Designing a nanobody against an HPt domain-containing protein

The surface covered by this binder is mostly helical. It runs along a helix near the start of the target chain and across to the chain's far end, mixing exposed hydrophobic side chains with polar and charged ones. The target is an HPt domain-containing protein from unclassified Candidatus Melainabacteria, and the sequence shown may be a single domain of it. The binder is a 117-residue nanobody, with binding loops CDR1, CDR2 and CDR3 held on a framework.

Target sequence: MLDENFQEGFEALRGNFALKLQDKLADLISFEKKLEETNYKLEVLQELYQIIHSISGSSGMFGFSEISEAAHKLEEVLKTVIKGNIIIEPKIINQIKMLLSGLKKEMG

Starting nanobody: QVQLVESGGGLVQPGGSLRLSCAASRSIASDSVVGWYRQAPGKERESVASHFSRGIIVYADSVKGRFTISRDNAKNTVYLQMNSLKPEDTAVYYCTTIDIYESDVSWGQGTQVTVSS

This is the structural model for those sequences.
């Protein structure tokens, strides 16, 4: 069993991360508009990947496993598209949109 | 898009209380995230309180136990009750809402809170 000081310290850090989730969600929504405006340009997808990678890692660290899992699913799709230099087809765009929607829901 | 108007700010002595209100121009979706931010002169804007859609409420450490966020859906209003106010709470306070399904972020214009002897 972890001692009480460690549990209190960890819960404080979890609380600080949770407080920042509102900022991260607002940033993600703003970035989603950029994706639509640029028609999912590869450079913009690379920027999204960095955002998603950060959310996946930090949420997992603080025990927000549902957020981490949703972010990770999107991260894997983005990684594949970026590494493959794949022409973005409607099917891939729809998959990214669906995964973004799921992630936003978990973050709210 | 929801328009937000804050009110209830003012000048108050240390130890005093204020209740901020944030009136929305229309219904705030139940799955929206609502929150309060503040910005003191010369400082970055910081989150004060967040009320997430699933009922989770989070506060900045500097205000825990003194501030309470709440929402009244029937009145389309979000509140921030501020007790035991300190000079370091002096700032412009902003209300915000995030509508997840509409992908909309809305901010109020802010209300000044000044805590001074």
């Amino acid at each position: 069993m972890l001692d009480e000081n460690f549990q209190e310290g960890f819960e404080a850090l979890r609380g600080n991360f949770a407080l920042k989730l509102q900022d991260k969600l607002a940033d993600l929504i703003s970035f989603e508009k950029k994706l639509e405006e640029t028609n999912y340009k590869l450079e913009v997808l690379q920027e999204l990947y960095q955002i998603i990678h950060s959310i996946s890692g930090s949420s997992g660290m603080f025990g927000f496993s549902e957020i981490s899992e949703a972010a990770h699913k999107l991260e894997e799709v983005l990684k594949t598209v970026i590494k493959g230099n794949i022409i973005i087809e409607p099917k891939i765009i729809n998959q990214i949109k669906m995964l973004l929607s799921g992630l936003k829901k978990e973050m709210g | 898009q929801v328009q937000l108007v804050e009110s209830g700010g003012g000048l108050v002595q240390p130890g005093g209380s204020l209740r901020l209100s944030c009136a929305a121009s229309r219904s705030i979706a139940s799955d929206s995230v609502v929150g309060w931010y503040r910005q003191a002169p010369g400082k970055e804007r910081e989150s004060v309180a967040s009320h997430f859609s699933r009922g989770i409420i989070v506060y900045a450490d500097s205000v825990k136990g003194r501030f309470t966020i709440s929402r009244d859906n029937a009145k389309n209003t979000v509140y921030l009750q501020m007790n035991s106010l300190k000079p370091e709470d002096t700032a412009v306070y902003y209300c915000t809402t995030i509508d997840i399904y509409e992908s909309d972020v809305s901010w109020g214009q802010g209300t000044q809170v000044t805590v001074s002897s």

Residues are numbered sequentially along each chain, without an antibody numbering scheme. Every structure described here, and every gain, loss or tie, is a computational estimate rather than a measurement. Each trial makes one substitution in the parent sequence, meaning the best design so far, and is compared with it.

Trial 1. Against the target, the variant changing CDR2 phenylalanine 52 to glutamine is predicted to perform worse than the parent sequence. The binder's Phe52 rests against the target's Leu21, Gln22 and Gly108, whereas the variant cannot be placed reliably. A flexible, polar amide probably makes a poor replacement for a broad, nonpolar ring here. Phe52 stays.

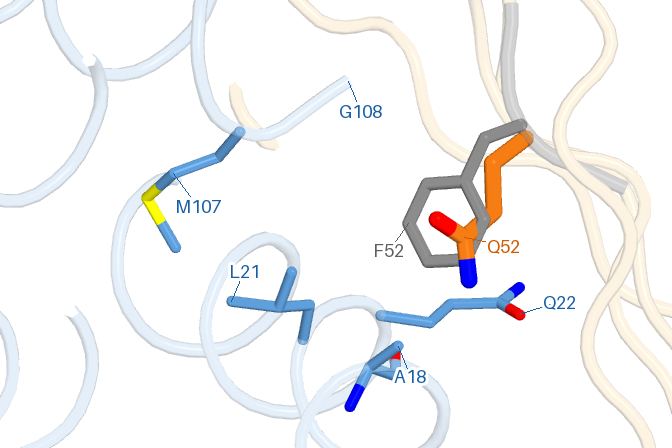
Phenylalanine 52 to glutamine, laid onto the parent's pose near target Leu21, Gln22 and Gly108, with the old side chain gray, the new one orange and target residues blue. In every panel, a dashed line is a polar contact in that particular model; some don't hold up in repeat predictions, and the text doesn't count them.

Trial 2. Predicted affinity after changing CDR2 serine 50 to aspartate falls sharply relative to the parent sequence. The serine hydrogen bonds to the target's Gln22, and no dependable binding arrangement emerges with aspartate. The likely difficulty is fitting a larger, charged group where a small hydroxyl sits, since shielding a charge from water is costly. Serine is kept.

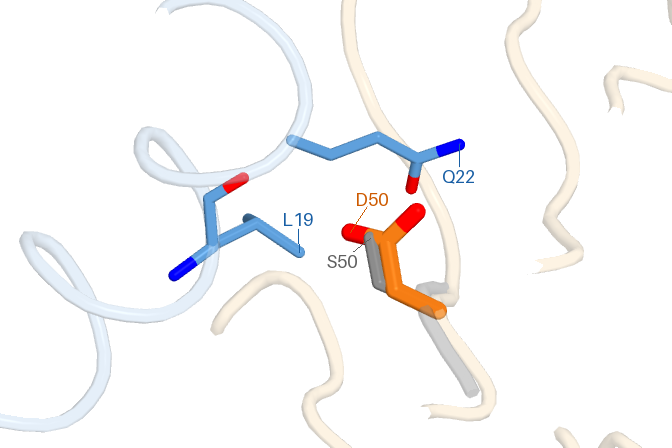
Serine 50 to aspartate, laid onto the parent's pose beside target Leu19 and Gln22.

Trial 3. Introduced into CDR2, valine 58 to asparagine is a setback for predicted binding. Valine lies against the target's Ala18 and Leu19, while the variant's placement is uncertain. Neither target side chain can hydrogen bond to an amide, which suggests that this patch suits a hydrophobic partner. Val58 remains.

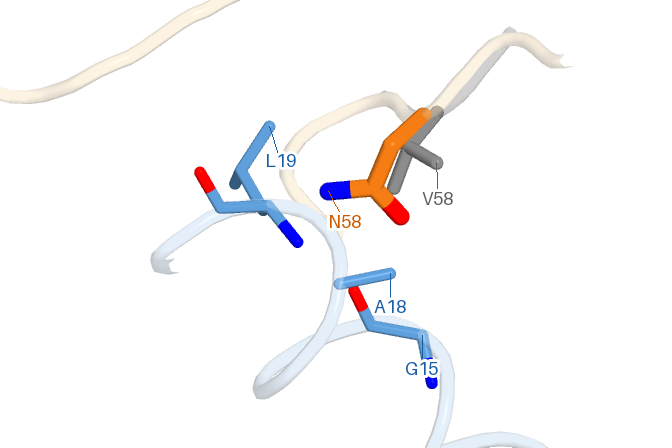
Valine 58 to asparagine, laid onto the parent's pose near target Gly15, Ala18 and Leu19.

Trial 4. Serine 53 to threonine within CDR2 is predicted to favor binding. Both residues hydrogen bond to the backbone of the target's Gly108, apparently through their own backbone and their hydroxyl. Threonine also packs against that glycine, so its extra methyl group plausibly improves the fit without sacrificing the polar interactions. This variant becomes the parent sequence.

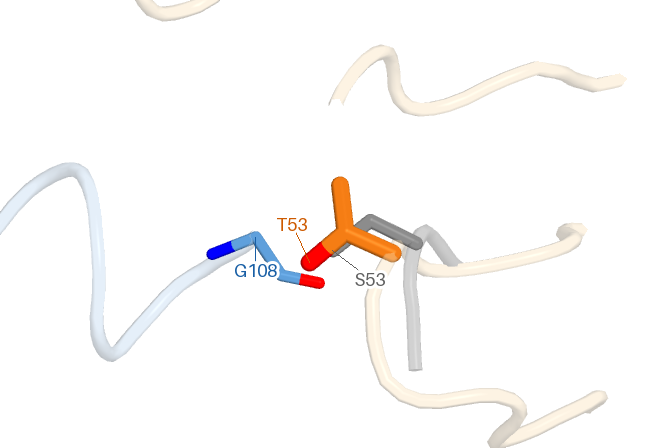
Serine 53 to threonine beside target Gly108.

Trial 5. With CDR3 isoleucine 100 changed to lysine, the binder is predicted to do worse than the parent sequence. Isoleucine nestles against the target's Leu25 and Lys104. Lysine finds no lasting contact, and the nanobody docks differently. The substitution probably trades useful hydrophobic packing for a positive charge unwelcome beside the target's own lysine. Ile100 is retained.

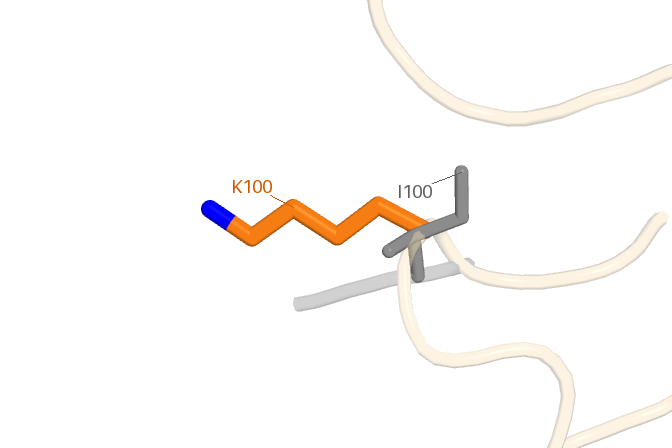
Isoleucine 100 to lysine, with the parent laid onto the new pose and no target residue close enough to draw.

Trial 6. Computed affinity following the CDR3 substitution of serine 103 to alanine decreases greatly. The serine hydrogen bonds to the target's Lys104, and the alanine variant has no trustworthy pose. Since alanine differs only in lacking the hydroxyl, that group seems important, whether through this bond or by shaping the loop. Serine stays.

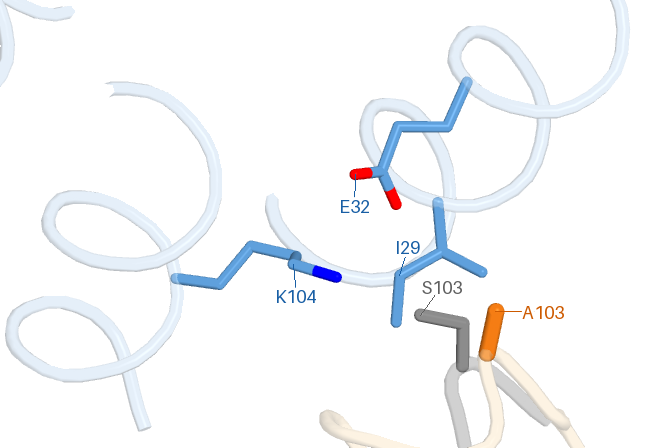
Serine 103 to alanine near target Ile29, Glu32 and Lys104.

Trial 7. In this binder, isoleucine 100 to tryptophan is a large setback for modelled binding. The parent's packing against target Leu25 and Lys104 gives way to a complex that cannot be modelled with confidence. Tryptophan is hydrophobic, but its rigid double ring may be too bulky. Read with trial 5, this suggests that both size and nonpolar character matter. Isoleucine is kept.

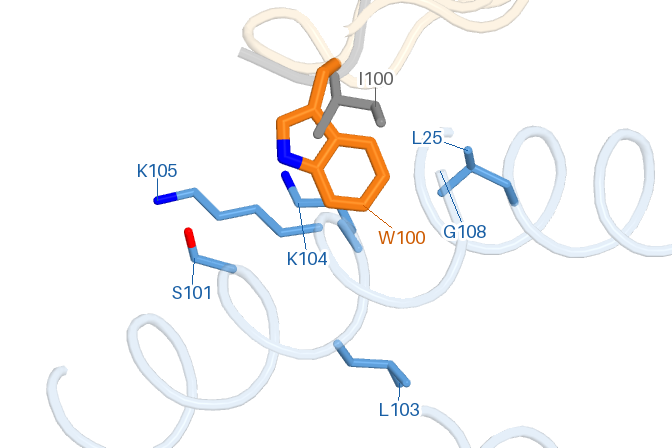
Isoleucine 100 to tryptophan, laid onto the parent's pose near target Leu25, Lys104, Lys105 and Gly108.

Trial 8. Threonine 53 to asparagine within CDR2 is expected to disfavor binding. Asparagine preserves the packing and the backbone-to-backbone hydrogen bond with target Gly108, but the additional bond to that backbone disappears. Next door, the binder's Arg54 loses its salt bridge to target Glu106. The amide probably cannot reproduce the hydroxyl geometry shared by serine and threonine. Thr53 remains.

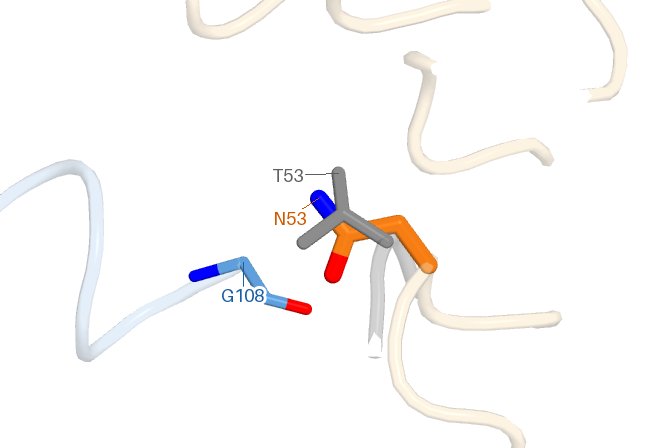
Threonine 53 to asparagine beside target Gly108.

Trial 9. The variant changing CDR1 glycine 35 to serine is predicted to perform on par with the parent sequence. Glycine only grazes the target's Gln22, whereas serine hydrogen bonds to it, and binder Val58 gains contact with target Gly15. However, binder Phe52 loses its packing on target Leu21, as does binder Ile98 on Gln22. These changes may cancel, a reminder that a new hydrogen bond need not bring a net gain. Glycine stays.

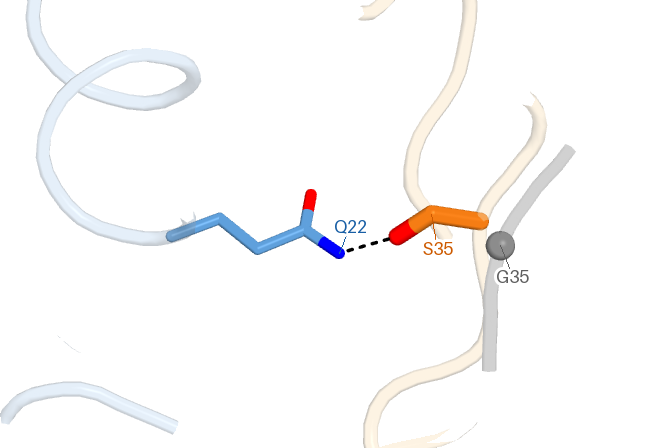
Glycine 35 to serine beside target Gln22.

Trial 10. Modelled affinity after changing CDR3 threonine 96 to isoleucine decreases. Threonine just brushes target Gln22, while isoleucine meets target Gly57 and Met61 in a shifted pose. The binder also loses the packing of Phe52 on Leu21 and Ile98 on Gln22, along with Arg54's salt bridge to Glu106. The new hydrophobic contacts apparently fail to repay that disruption. Thr96 is retained.

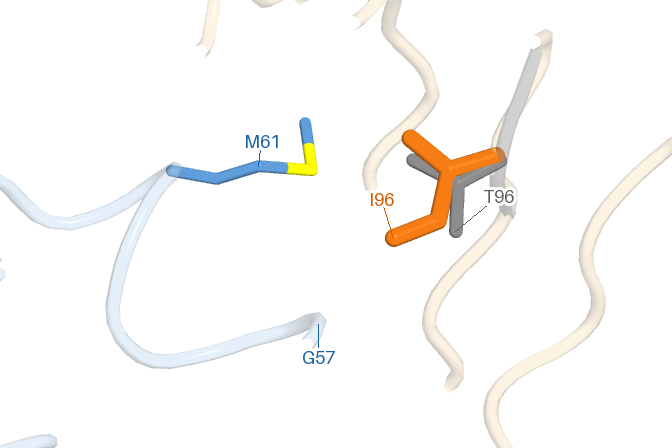
Threonine 96 to isoleucine near target Gly57 and Met61, with the parent laid onto the new pose.

Trial 11. Introducing serine 50 to glutamine is a major setback for predicted binding. In place of serine's hydrogen bond to target Gln22, there is no reliable pose to inspect. Glutamine is uncharged, so charge alone cannot explain both this result and trial 2. Limited room is the simpler inference, as both replacements are larger than serine. Ser50 stays.

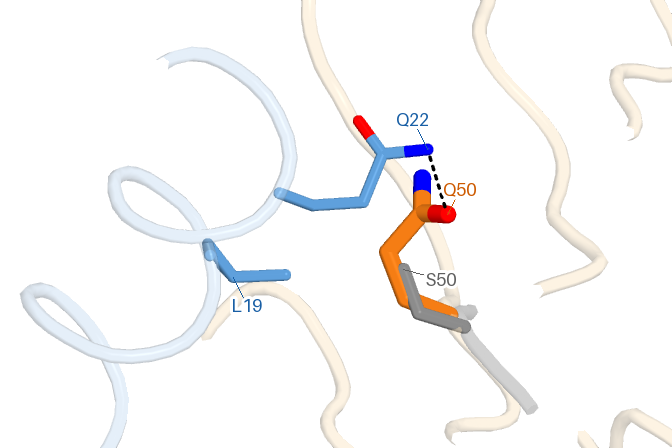
Serine 50 to glutamine near target Leu19 and Gln22.

Trial 12. Aspartate 104 to glutamate within CDR3 favors binding in the prediction. The aspartate forms a salt bridge with target Lys33 in the starting model but only skims it in the current parent. Glutamate, with the same charge and a longer reach, lightly touches target Ile29 instead. These faint contacts do not explain the gain. Glu104 joins Thr53 in the parent sequence.

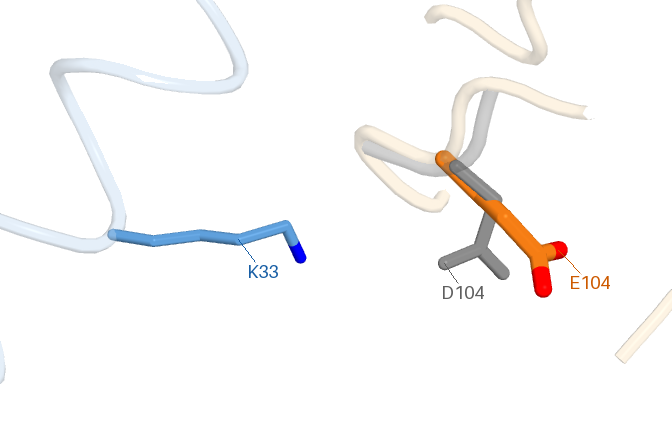
Aspartate 104 to glutamate near target Lys33.

Trial 13. The variant changing CDR1 valine 33 to threonine is computed to bind less well than the parent sequence. Valine packs against target Gln22 and Gly108, while threonine makes only glancing contact with these and Leu25. Binder Tyr37 also stops packing against Gln22. Because valine and threonine have nearly the same shape, the swap of a methyl for a hydroxyl is the likely cause. Val33 remains.

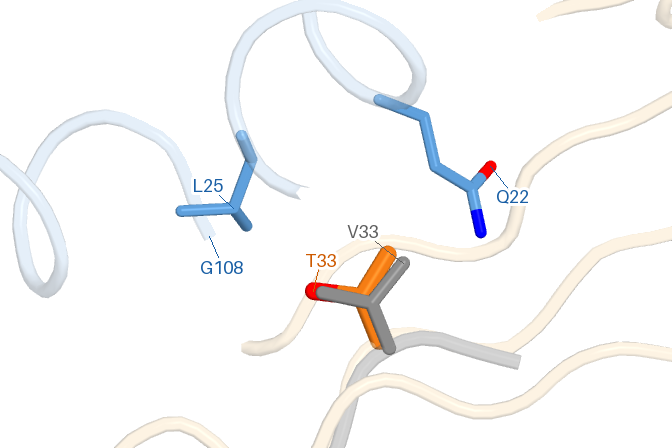
Valine 33 to threonine near target Gln22, Leu25 and Gly108.

Trial 14. Predicted affinity following the CDR2 substitution of isoleucine 56 to methionine increases. Isoleucine has no persistent target contact, but methionine reaches Phe64 in a target loop. Binder Arg54 also gains a hydrogen bond to the backbone of target Glu106. Methionine's long, flexible side chain probably lets it settle against an aromatic ring that branched isoleucine misses. Met56 is carried into the parent sequence.

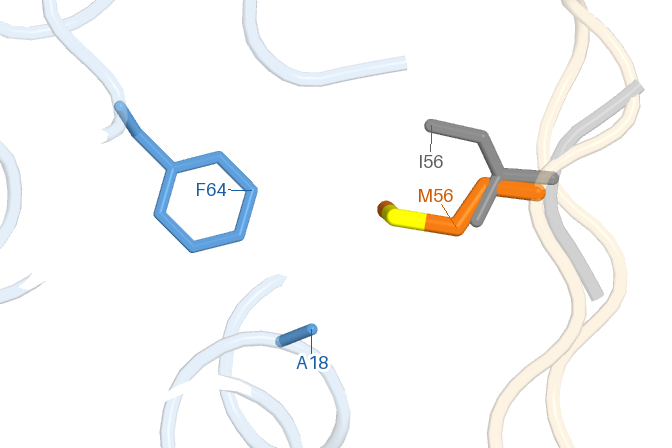
Isoleucine 56 to methionine near target Ala18 and Phe64.

Trial 15. Introduced into CDR1, aspartate 31 to leucine is a neutral change for predicted binding. Neither side chain engages the target consistently, which probably explains why exchanging a charge for a hydrophobic group matters so little. The parent sequence keeps Asp31.

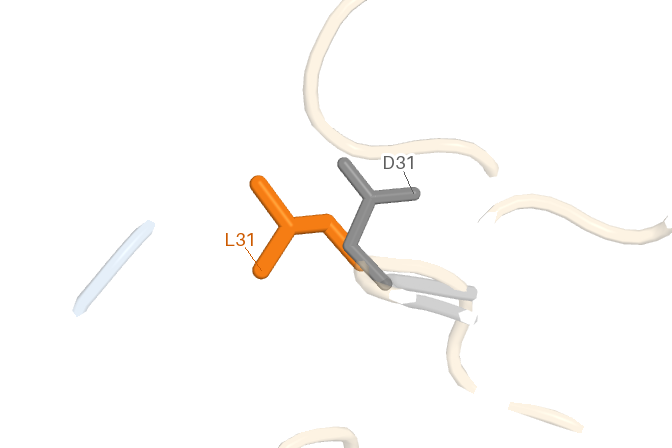
Aspartate 31 to leucine, with no target residue close enough to draw.

Trial 16. Glycine 35 to phenylalanine within CDR1 is predicted to disfavor binding strongly. The ring packs against target Gln22, which glycine scarcely reaches. Binder Ser47 gains a hydrogen bond to Gln22, and binder Val58 gains contact with target Gly15. Yet binder Tyr37 loses its hydrogen bond and packing with target Asp23, and binder Phe52 leaves target Leu21. Since serine is tolerated here, the ring's bulk probably displaces its neighbors. Glycine stays.

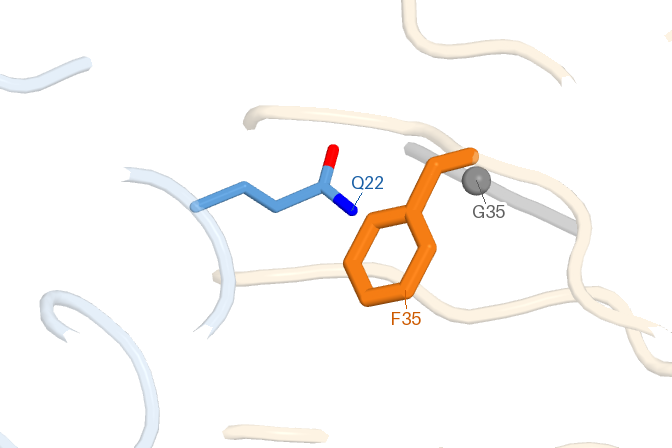
Glycine 35 to phenylalanine beside target Gln22.

Trial 17. With CDR1 serine 32 changed to threonine, the binder is expected to perform about as well as the parent sequence. Neither residue holds a contact with the target. Elsewhere, binder Ser103 stops packing against target Ile29, with no evident overall cost. Ser32 is retained.

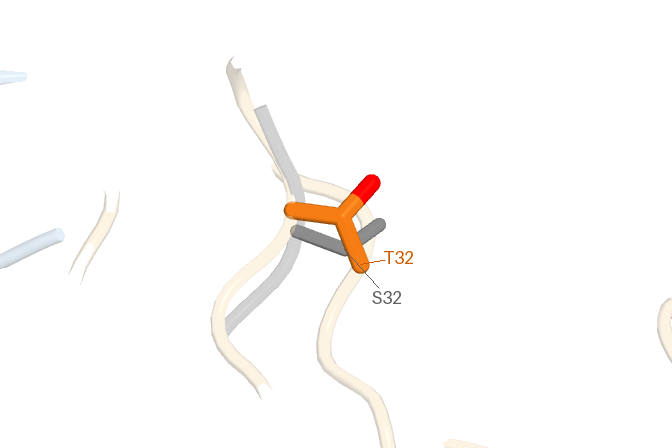
Serine 32 to threonine, with no target residue close enough to draw.

Trial 18. Computed affinity after changing CDR3 tyrosine 101 to leucine is maintained. Although this position adjoins the binder's Ile100, neither tyrosine nor leucine stays in contact with the target, so the aromatic ring seems to contribute little. Tyr101 remains.

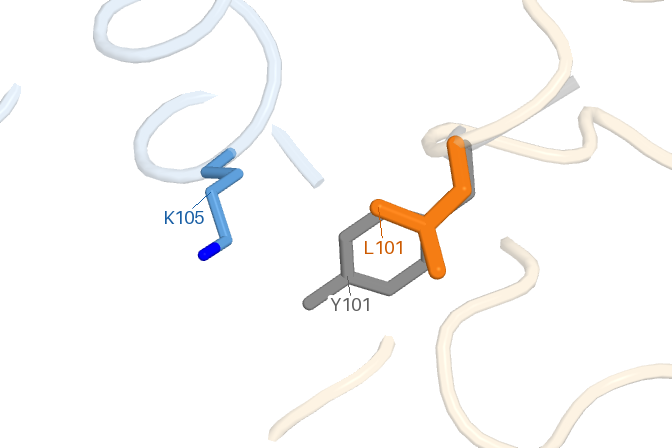
Tyrosine 101 to leucine near target Lys105.

The best design overall comes from trial 14 and carries serine 53 to threonine, aspartate 104 to glutamate and isoleucine 56 to methionine. It is predicted to bind far better than the starting nanobody, and its interface is modelled with confidence.

Final nanobody: QVQLVESGGGLVQPGGSLRLSCAASRSIASDSVVGWYRQAPGKERESVASHFTRGMIVYADSVKGRFTISRDNAKNTVYLQMNSLKPEDTAVYYCTTIDIYESEVSWGQGTQVTVSS

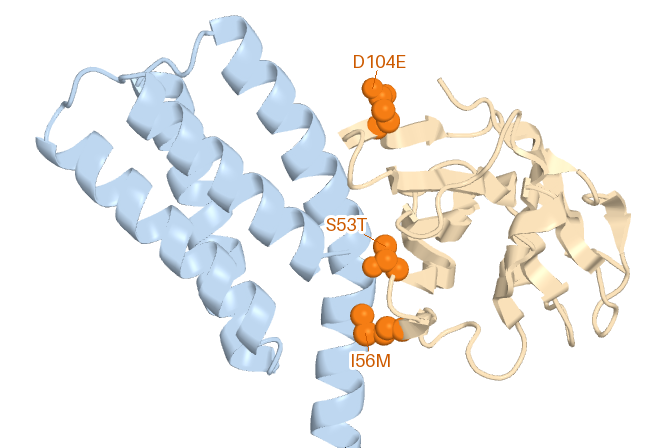
The final complex, with the target pale blue, the binder pale orange and the side chains that differ from the start shown as orange spheres.

For this target, the predictions favor closely fitted nonpolar side chains around Gln22 and the neighboring hydrophobic surface. On the binder, that means Val33 against Gln22 and Gly108, an aromatic Phe52 reaching Leu21, Val58 over Ala18 and Leu19, and a medium-sized Ile100 against Leu25 and Lys104. A flexible Met56 extends the covered surface to Phe64. Binder Tyr37, Ser47, Arg54, Ile98 and Val105 also contact the target, though no trial substitutes them.

The favored polar contacts come from small hydroxyl-bearing residues: binder Ser50 to target Gln22, Thr53 to the backbone of Gly108, and Ser103 to Lys104. Glutamate is preferred to aspartate at binder position 104, for reasons the contacts leave unclear, while positions 31, 32 and 101 tolerate the substitutions tried.

The predictions argue against adding polarity at the nonpolar positions, removing the hydroxyl at binder position 53 or 103, enlarging position 50, or placing a large ring at position 35 or 100. They also discourage new contacts that come at the expense of the established pose, as with isoleucine at position 96.